# Shaping a minibinder for the exodeoxyribonuclease 7 small subunit

The target is the small subunit of exodeoxyribonuclease 7 from Actinomycetaceae, part of an enzyme that degrades single-stranded DNA. Its binding site is a helical surface of hydrophobic side chains bordered by charged ones.

Target sequence: MTELSPAELDKKVATLSYEEARSKLVDIVARLEQGNIPLEESLTLWELGEALARRCEAWLDGARARLARAQELTRKAQLAANPSSDSPSDESAANSRDSENEQ

Starting minibinder, 89 residues: SEFEEEFEEEIEEIVEKLLEGDFSYFDKFVDRLLEEVSGNPKISKRIQRMAKIVKKLVEEDPSEESAKIIKAMIRLMFSLYKIYKAAKQ

The two are predicted to dock like this:
Amino acid sequence: MTELSPAELDKKVATLSYEEARSKLVDIVARLEQGNIPLEESLTLWELGEALARRCEAWLDGARARLARAQELTRKAQLAANPSSDSPSDESAANSRDSENEQ
Amino acid sequence: SEFEEEFEEEIEEIVEKLLEGDFSYFDKFVDRLLEEVSGNPKISKRIQRMAKIVKKLVEEDPSEESAKIIKAMIRLMFSLYKIYKAAKQ
């Protein structure tokens, strides 16, 4: 008889990639739909499926949070580089007023 | 059962509409599930929680790749209802 604690379920799913969690969730659903599992085991299996669904949600939340932080750092870096910065030192020097001056 | 047969026929349309941003078919499905399990607040709460996750995933990634996991989650919601009904017998 195997019993997985909530901590063991969390640990088992916490390191899964999004693809792995999806694949396992599909497998869980297929097993539940076969109907050959005693009721108590069906509930335990269902709880694993629920944990896998939340793992997918958490993975997406984490990815979005990392993206938002990266965008924030980029915005801050751009502000720091540009508060009183000289113009971007790209190759626009060719239209400068100093080449006009010559007689 | 008739509900089970209707679910199998409807699930593809529910997912397709979700990916188009139309949640009405999914909301009707959830309402029907909640009606069927209305005698058990714990089951109702779990169904509602799963429904929130489904909507969140659709909003984050409305791609066909996402369709596979969304369909699996909807089937998981239906399986909880079936477990609940079996336990009541």
């Amino acid at each position: 008889m195997t019993e997985l604690s909530p901590a063991e379920l969390d640990k088992k799913v916490a390191t899964l990639s999004y693809e792995e969690a999806r694949s396992k969730l599909v497998d869980i659903v297929a097993r539940l739909e076969q109907g050959n599992i005693p009721l108590e085991e069906s509930l335990t299996l269902w709880e694993l499926g629920e944990a896998l669904a939340r793992r997918c949600e958490a993975w997406l939340d984490g990815a979005r949070a990392r993206l938002a932080r990266a965008q924030e750092l980029t915005r801050k870096a751009q502000l720091a580089a540009n508060p009183s910065s000289d113009s971007p030192s790209d190759e626009s020097a060719a239209n400068s007023r100093d080449s006009e001056n010559e007689q | 059962s008739e509900f089970e047969e209707e679910f199998e026929e409807e699930i593809e349309e529910i997912v397709e509409k979700l990916l188009e941003g139309d949640f009405s078919y999914f909301d009707k499905f959830v309402d029907r599930l909640l009606e069927e399990v209305s005698g058990n607040p714990k089951i109702s709460k779990r169904i509602q929680r799963m429904a929130k996750i489904v909507k969140k995933l659709v909003e984050e990634d409305p791609s066909e790749e996402s369709a596979k996991i969304i369909k699996a989650m909807i089937r998981l919601m239906f399986s909880l209802y079936k477990i609940y009904k079996a336990a009541k017998q």

Binder helix 3 runs along the target from Trp46 to Arg64. Helix 4 lies against the target's Tyr18 to Glu33 stretch and also reaches Leu39, Leu43 and Trp46. All structures and outcomes here are computed, not measured.

Each variant adds mutations to the template, the best binder design so far.

## Around the target's Trp46

Binder Arg46 rests against target Trp46 and forms a salt bridge with target Glu50. What does R46K do?

Prediction: The variant scores above the starting design, so R46K is carried forward in the template. Lys46 keeps both interactions, while binder Ile83 and Ala87 ease away from target Leu43 and Leu39. These contacts do not explain the gain.

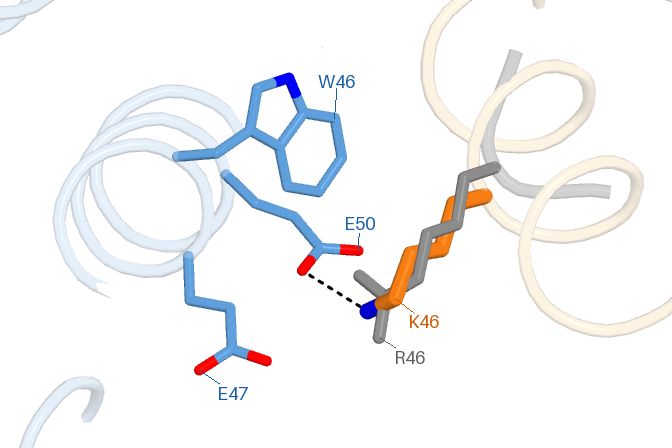
R46K beside target Trp46, Glu47 and Glu50, with the old side chain gray, the new one orange and target residues blue. Throughout, dashed lines are the polar contacts of just the one model drawn; the text follows the consensus of the predictions, so the two can differ.

Binder Met50 touches target Trp46 and Ala53, while binder Arg75 lies against target Val29 and pairs with Glu33. How do M50Q and R75I fare together?

Prediction: They rank far lower than the template. Gln50 keeps target Trp46 but loses Ala53, and Ile75 touches the same neighbors without the salt bridge. Either a polar amide in a hydrophobic spot or the missing charge pair could be responsible.

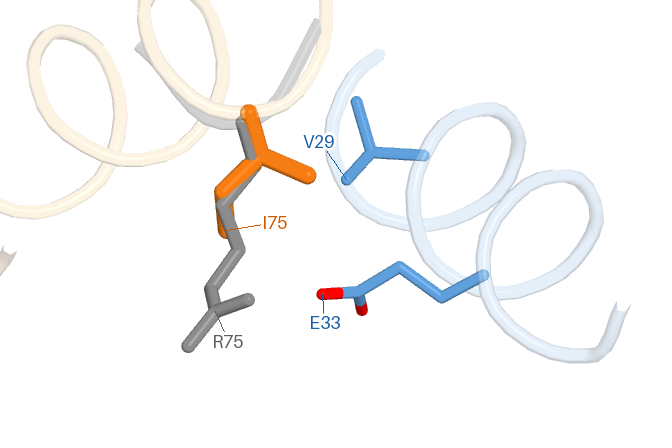
R75I with target Val29 and Glu33.

Binder Ile53 meets target Ala53, Arg54 and Glu57, and binder Ile83 meets target Ser42 and Trp46. What if both become polar through I53D and I83Q?

Prediction: The calculation disfavors the pair. Gln83 hydrogen-bonds to target Ser42 and the Leu32 backbone but leaves Trp46, and Asp53 only grazes the like-charged target Glu57. The new hydrogen bonds probably fail to repay the lost hydrophobic contact.

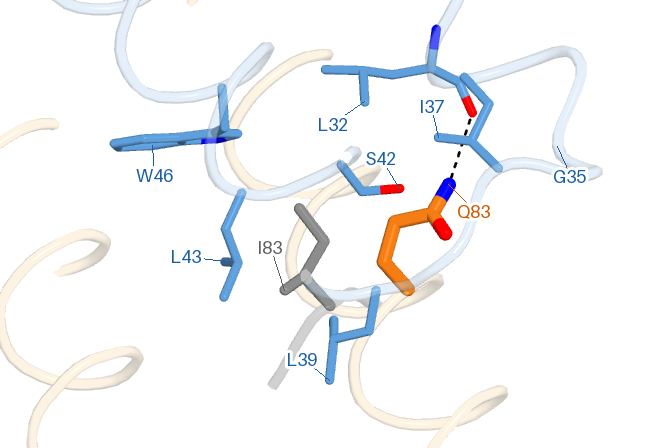
I83Q among target Leu32, Ser42, Leu43 and Trp46.

Binder Ala87 sits just within reach of target Leu39. What comes of a larger side chain, A87F?

Prediction: This variant scores below the template. The ring contacts target Leu39 and Leu43, and binder Ala86 and Ile83 also gain contact with that patch, but binder Ser79 loses target Leu32. The bulk may shift helix 4, so added contact need not mean a better fit.

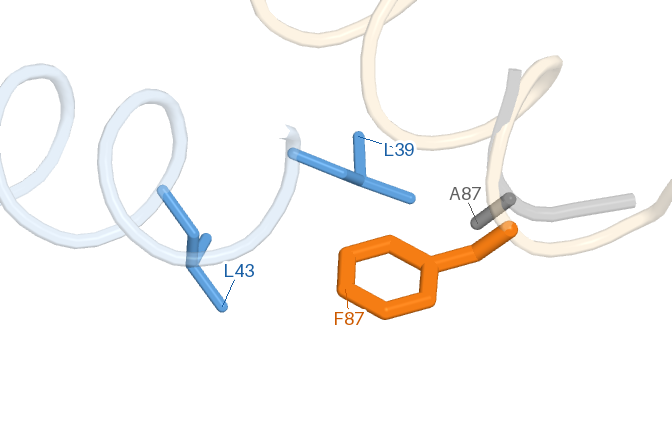
A87F with target Leu39 and Leu43.

Binder Arg49 lies near another positive charge, target Arg54, while binder Ile83 leans on target Ser42 and Trp46. Where do R49F and I83V rank?

Prediction: Far lower than the template. Phe49 replaces the charge opposition with packing against target Arg54, but binder Ile53 loses its contact there. Val83 touches target Leu43 in place of Ser42 and Trp46. Uncovering the tryptophan is a plausible cost, though neither mutation is tested alone.

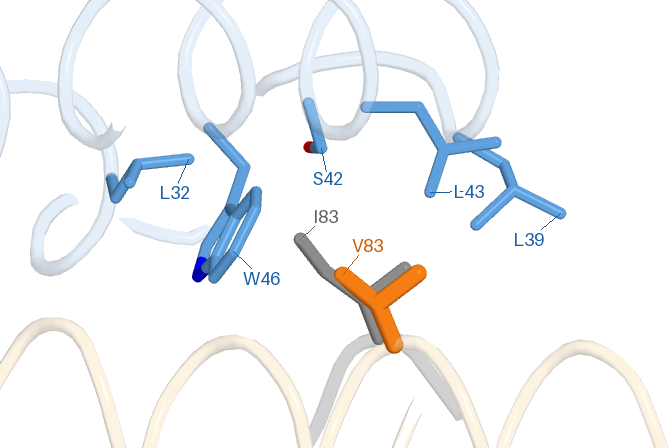
I83V near target Leu39, Ser42, Leu43 and Trp46.

Binder Leu80 presses against target Trp46. How does the smaller, polar side chain of L80T compare?

Prediction: The variant is predicted to bind much more weakly. Thr80 still touches target Trp46 and even hydrogen-bonds to it, but binder Leu76 loses its backbone hydrogen bond to that residue, and binder Ile53 loses target Arg54. Leucine probably covers the indole ring in a way threonine cannot.

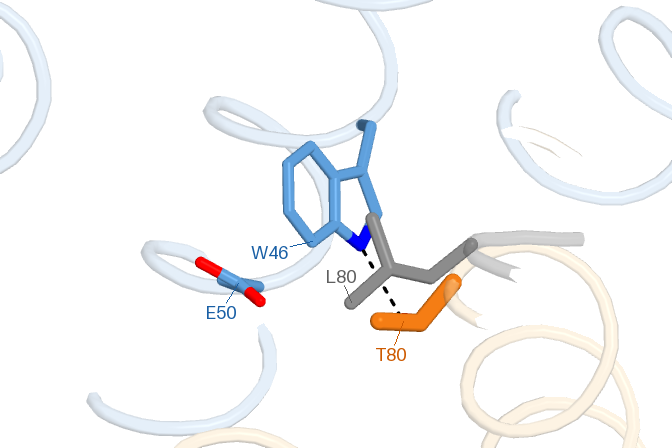
L80T beside target Trp46 and Glu50.

Binder Lys46 contacts target Trp46 and pairs with Glu50, and binder Ile53 spans target Ala53, Arg54 and Glu57. What follows from K46F with I53V?

Prediction: The pair scores far below the template. The calculation cannot place this binder reliably, so its contacts are unknown. Phenylalanine cannot form lysine's salt bridge and valine is shorter than isoleucine, but either explanation is conjecture.

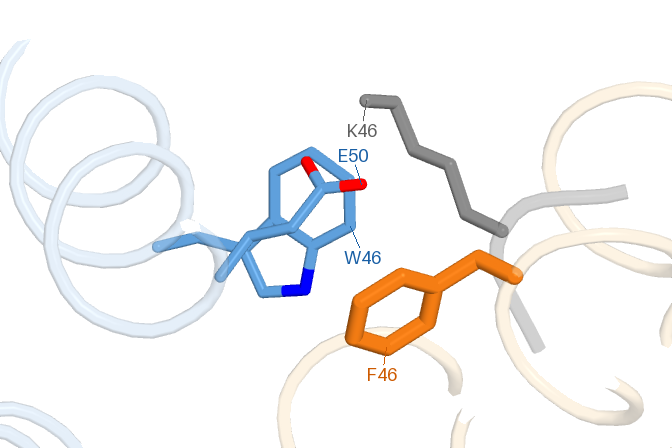
K46F with target Trp46 and Glu50.

Binder Leu76 nestles among target Val29, Trp46 and Gly49, and its backbone hydrogen-bonds to the tryptophan. What is the effect of L76Q?

Prediction: It is strongly disfavored by the calculation. Gln76 keeps that bond and adds one to the backbone of target Trp46, but loses Val29. Glycine leaves a hollow on a helix surface, and burying an amide beside target Gly49 likely costs more in lost hydration than the new bond returns.

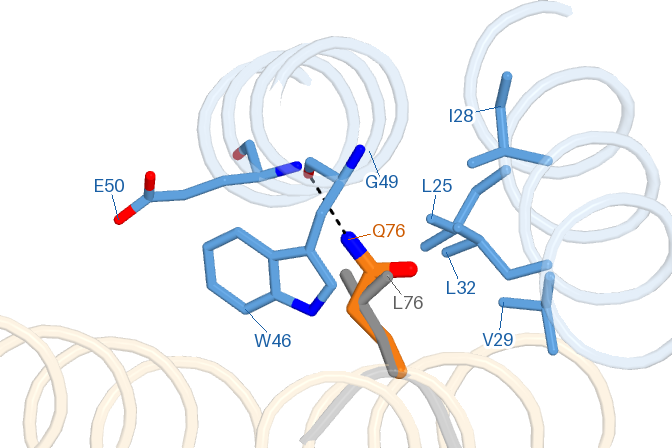
L76Q among target Val29, Leu32, Trp46 and Gly49.

Binder Arg75 reaches target Val29 and Glu33, and binder Leu80 covers target Trp46. How does a variant with R75P and L80F score?

Prediction: It scores far below the template. Pro75 retains only target Val29, Phe80 stays on target Trp46, and helix 3 loses contacts with target Ala53 and Arg54. Proline removes the salt bridge and may distort helix 4, while phenylalanine may crowd the tryptophan. Their effects cannot be separated here.

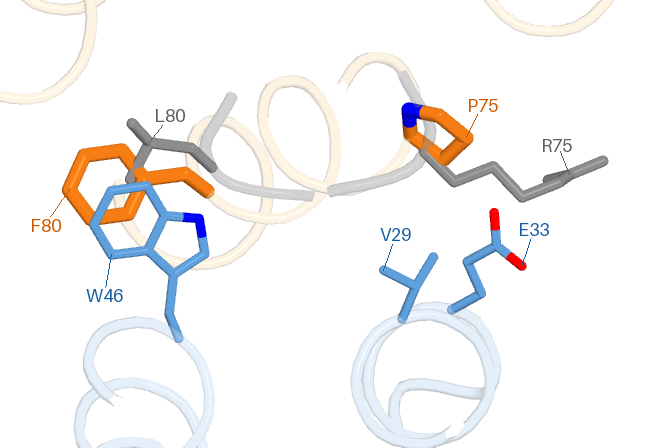
R75P and L80F with target Val29, Glu33 and Trp46.

## Along the target helix from Trp46 to Arg64

Binder Met50 sits against target Trp46 and Ala53. Binder Glu60 forms a salt bridge with target Arg64 and lies near the negative target Asp61. What do M50V and E60L do?

Prediction: The variant ranks higher and becomes the template, adding both mutations to R46K. Val50 touches target Trp46 and Glu50, and the binder's new Leu60 lies against the target's Leu60 and Arg64. Binder Lys46 switches its salt bridge from target Glu50 to Glu47. Hydrophobic contact and relief of repulsion at binder position 60 may outweigh the charge pair lost there, although M50V could also contribute.

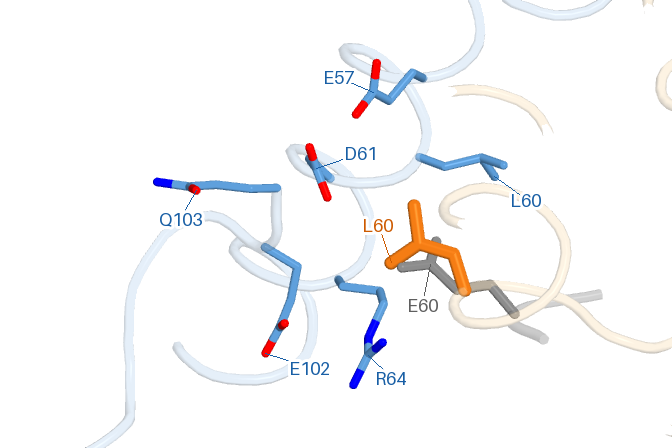
E60L near target Glu57, Leu60, Asp61 and Arg64.

In this template, binder Leu80 still rests on target Trp46. What happens with L80Q?

Prediction: Binding is predicted to be much weaker. Gln80 remains against the tryptophan, but binder Val50 loses contact with it and binder Leu76 loses its backbone hydrogen bond. As with threonine, a polar residue here seems to unsettle the arrangement around the ring.

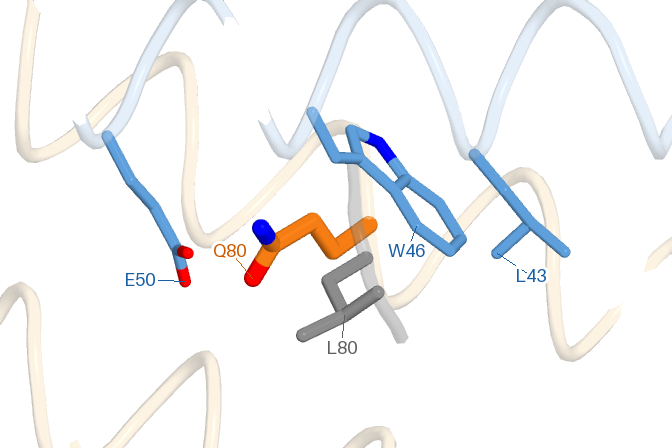
L80Q with target Leu43, Trp46 and Glu50.

## Helix 4 and the target's Tyr18 to Glu33 stretch

Binder Lys45 has no consistent partner on the target, and binder Ser79 touches target Leu32. Do K45E and S79A change the ranking?

Prediction: The variant is roughly level with the template, which is retained. Glu45 also lacks a partner, and Ala79 keeps target Leu32, suggesting that this contact does not need a hydroxyl.

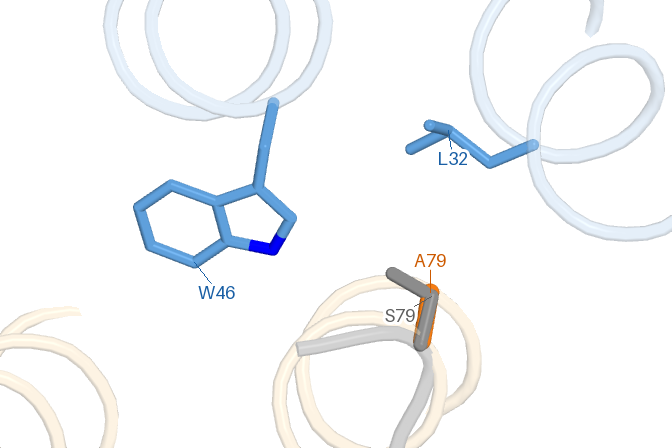
S79A beside target Leu32 and Trp46.

Binder Lys82 only brushes target Glu33. What does the longer reach of K82R bring?

Prediction: The ranking hardly moves, and the mutation is not kept. Arg82 hydrogen-bonds to the backbone of target Glu33, but at the interface edge, competition from water may leave such a bond worth little.

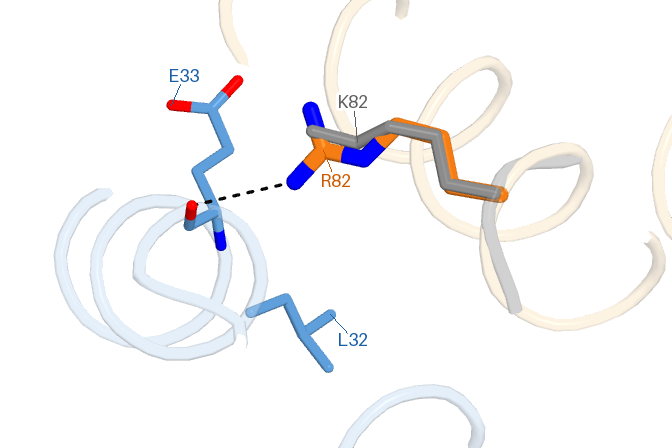
K82R with target Leu32 and Glu33.

Binder Ser44 makes no lasting target contact, and binder Glu65 just skims target Arg22. How do S44V and E65D fare?

Prediction: They score on a par with the template and are left behind. Val44 stays uninvolved and Asp65 remains marginal to target Arg22, so the interface probably registers little difference.

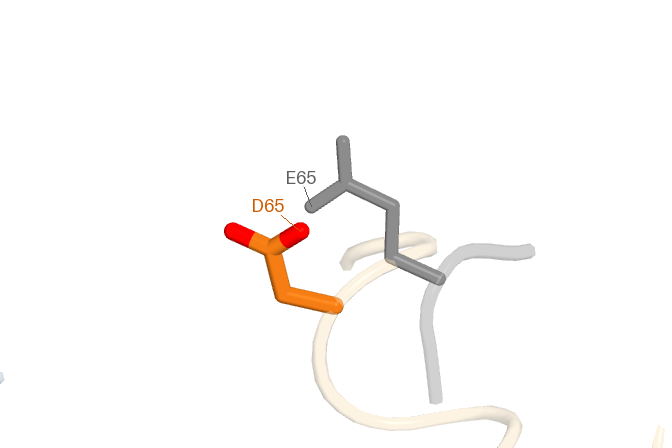
E65D, with no target residue near enough to be drawn.

Binder Lys68 has no regular target contact, whereas binder Ile69 fits against target Arg22, Leu25 and Cys56. What about K68E with I69L?

Prediction: The calculation has no clear preference, so the template stands. Glu68 finds no partner, and Leu69 trades target Leu25 for Tyr18 while keeping the others. This patch appears to accept either hydrophobic shape.

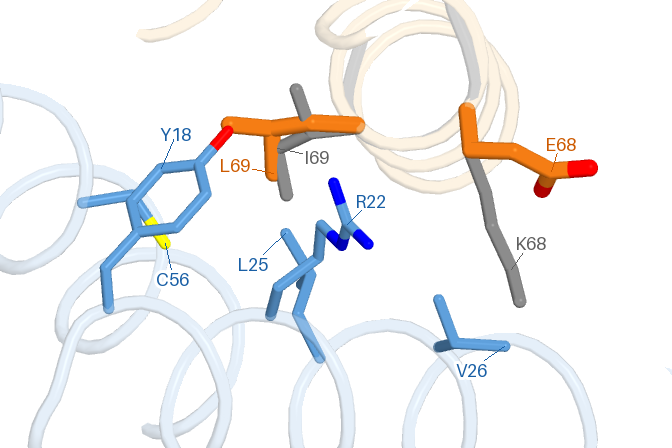
I69L and K68E with target Tyr18, Arg22, Leu25 and Cys56.

Binder Lys71 lacks a stable target contact, and binder Ser79 adjoins target Leu32. Where does K71E combined with S79A land?

Prediction: It essentially ties with the template, and neither mutation is adopted. Ala79 again holds target Leu32, and Glu71 engages nothing consistently. Reversing a charge away from the contact surface seems to matter little.

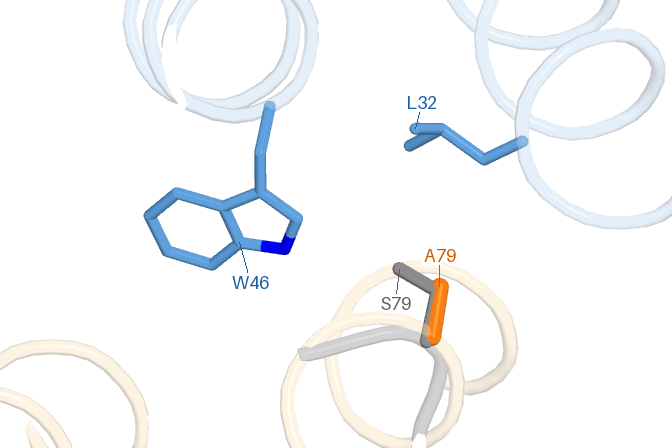
S79A with target Leu32 and Trp46.

Binder Ile53 lies across target Ala53, Arg54 and Glu57, and binder Leu76 sits between target Val29, Trp46 and Gly49. What results from I53V and L76Y?

Prediction: The variant ranks far lower, and no dependable model of its complex emerges. Tyrosine may be too large for the space leucine occupies. However, I53V also appears in the earlier variant that cannot be placed, so it may share the blame.

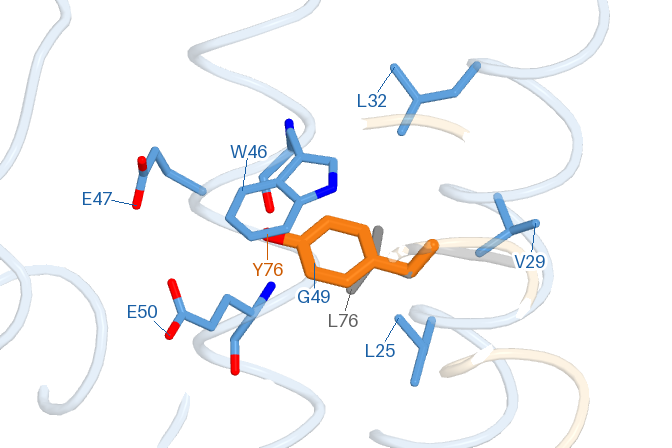
L76Y laid onto the template's pose, among target Val29, Leu32, Trp46 and Gly49.

With binder Ile53 on target Ala53, Arg54 and Glu57, and binder Ser79 on target Leu32, how do I53N and S79V compare?

Prediction: They score close to the template, which stays in place. Asn53 has only glancing contact with target Arg54 and Glu57, while Val79 reaches target Leu32 and Glu33. Binder Glu65 gains a hydrogen bond to target Tyr18 and a salt bridge with Arg22, and binder Met73 loses target Leu25. Gains may offset losses, or the packing of Ile53 may be dispensable.

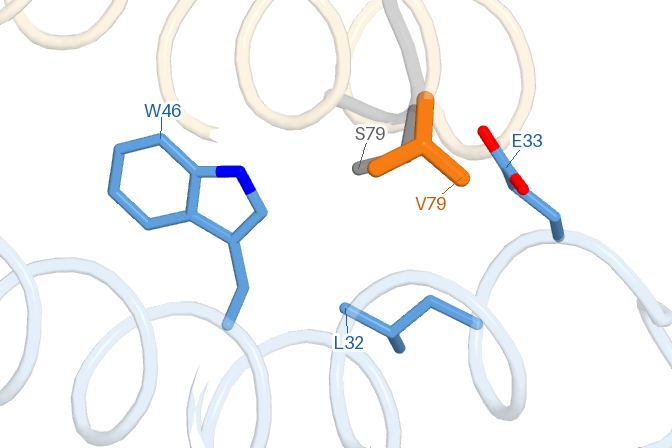
S79V near target Leu32, Glu33 and Trp46.

## The whole interface

The best design carries R46K, M50V and E60L. It scores far above the starting design, and its interface is predicted with confidence.

Final sequence: SEFEEEFEEEIEEIVEKLLEGDFSYFDKFVDRLLEEVSGNPKISKKIQRVAKIVKKLVELDPSEESAKIIKAMIRLMFSLYKIYKAAKQ

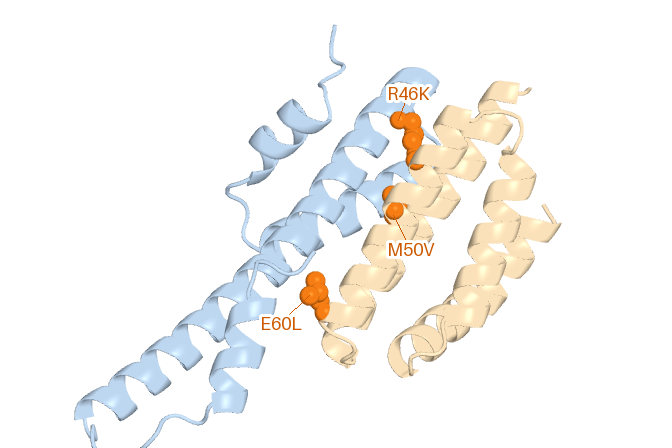
The final complex, with the target pale blue, the binder pale orange and side chains that differ from the start as orange spheres.

The predictions favor a binder that surrounds target Trp46 with aliphatic side chains. The clearest cases are binder Leu76 and Leu80, where single polar replacements are strongly disfavored even when they add hydrogen bonds. Binder Val50 and Ile83 complete this cluster, and Ile69, Ala72 and Met73 extend the hydrophobic surface over target Leu25, though the last two are untested.

Around that center, the calculation prefers lysine to arginine at binder position 46, and favors valine at 50 together with leucine at 60. Paired mutations also suggest keeping Ile83, and keeping Arg75 opposite target Glu33. Binder position 79 appears to tolerate serine, alanine or valine, and position 69 either isoleucine or leucine, while changes away from the interface make little difference.

The main things to avoid are polar residues at binder positions 76 and 80 and phenylalanine at 87. With less certainty, the predictions also argue against proline at 75 and aromatic rings at 46, 76 or 80, next to the target's tryptophan.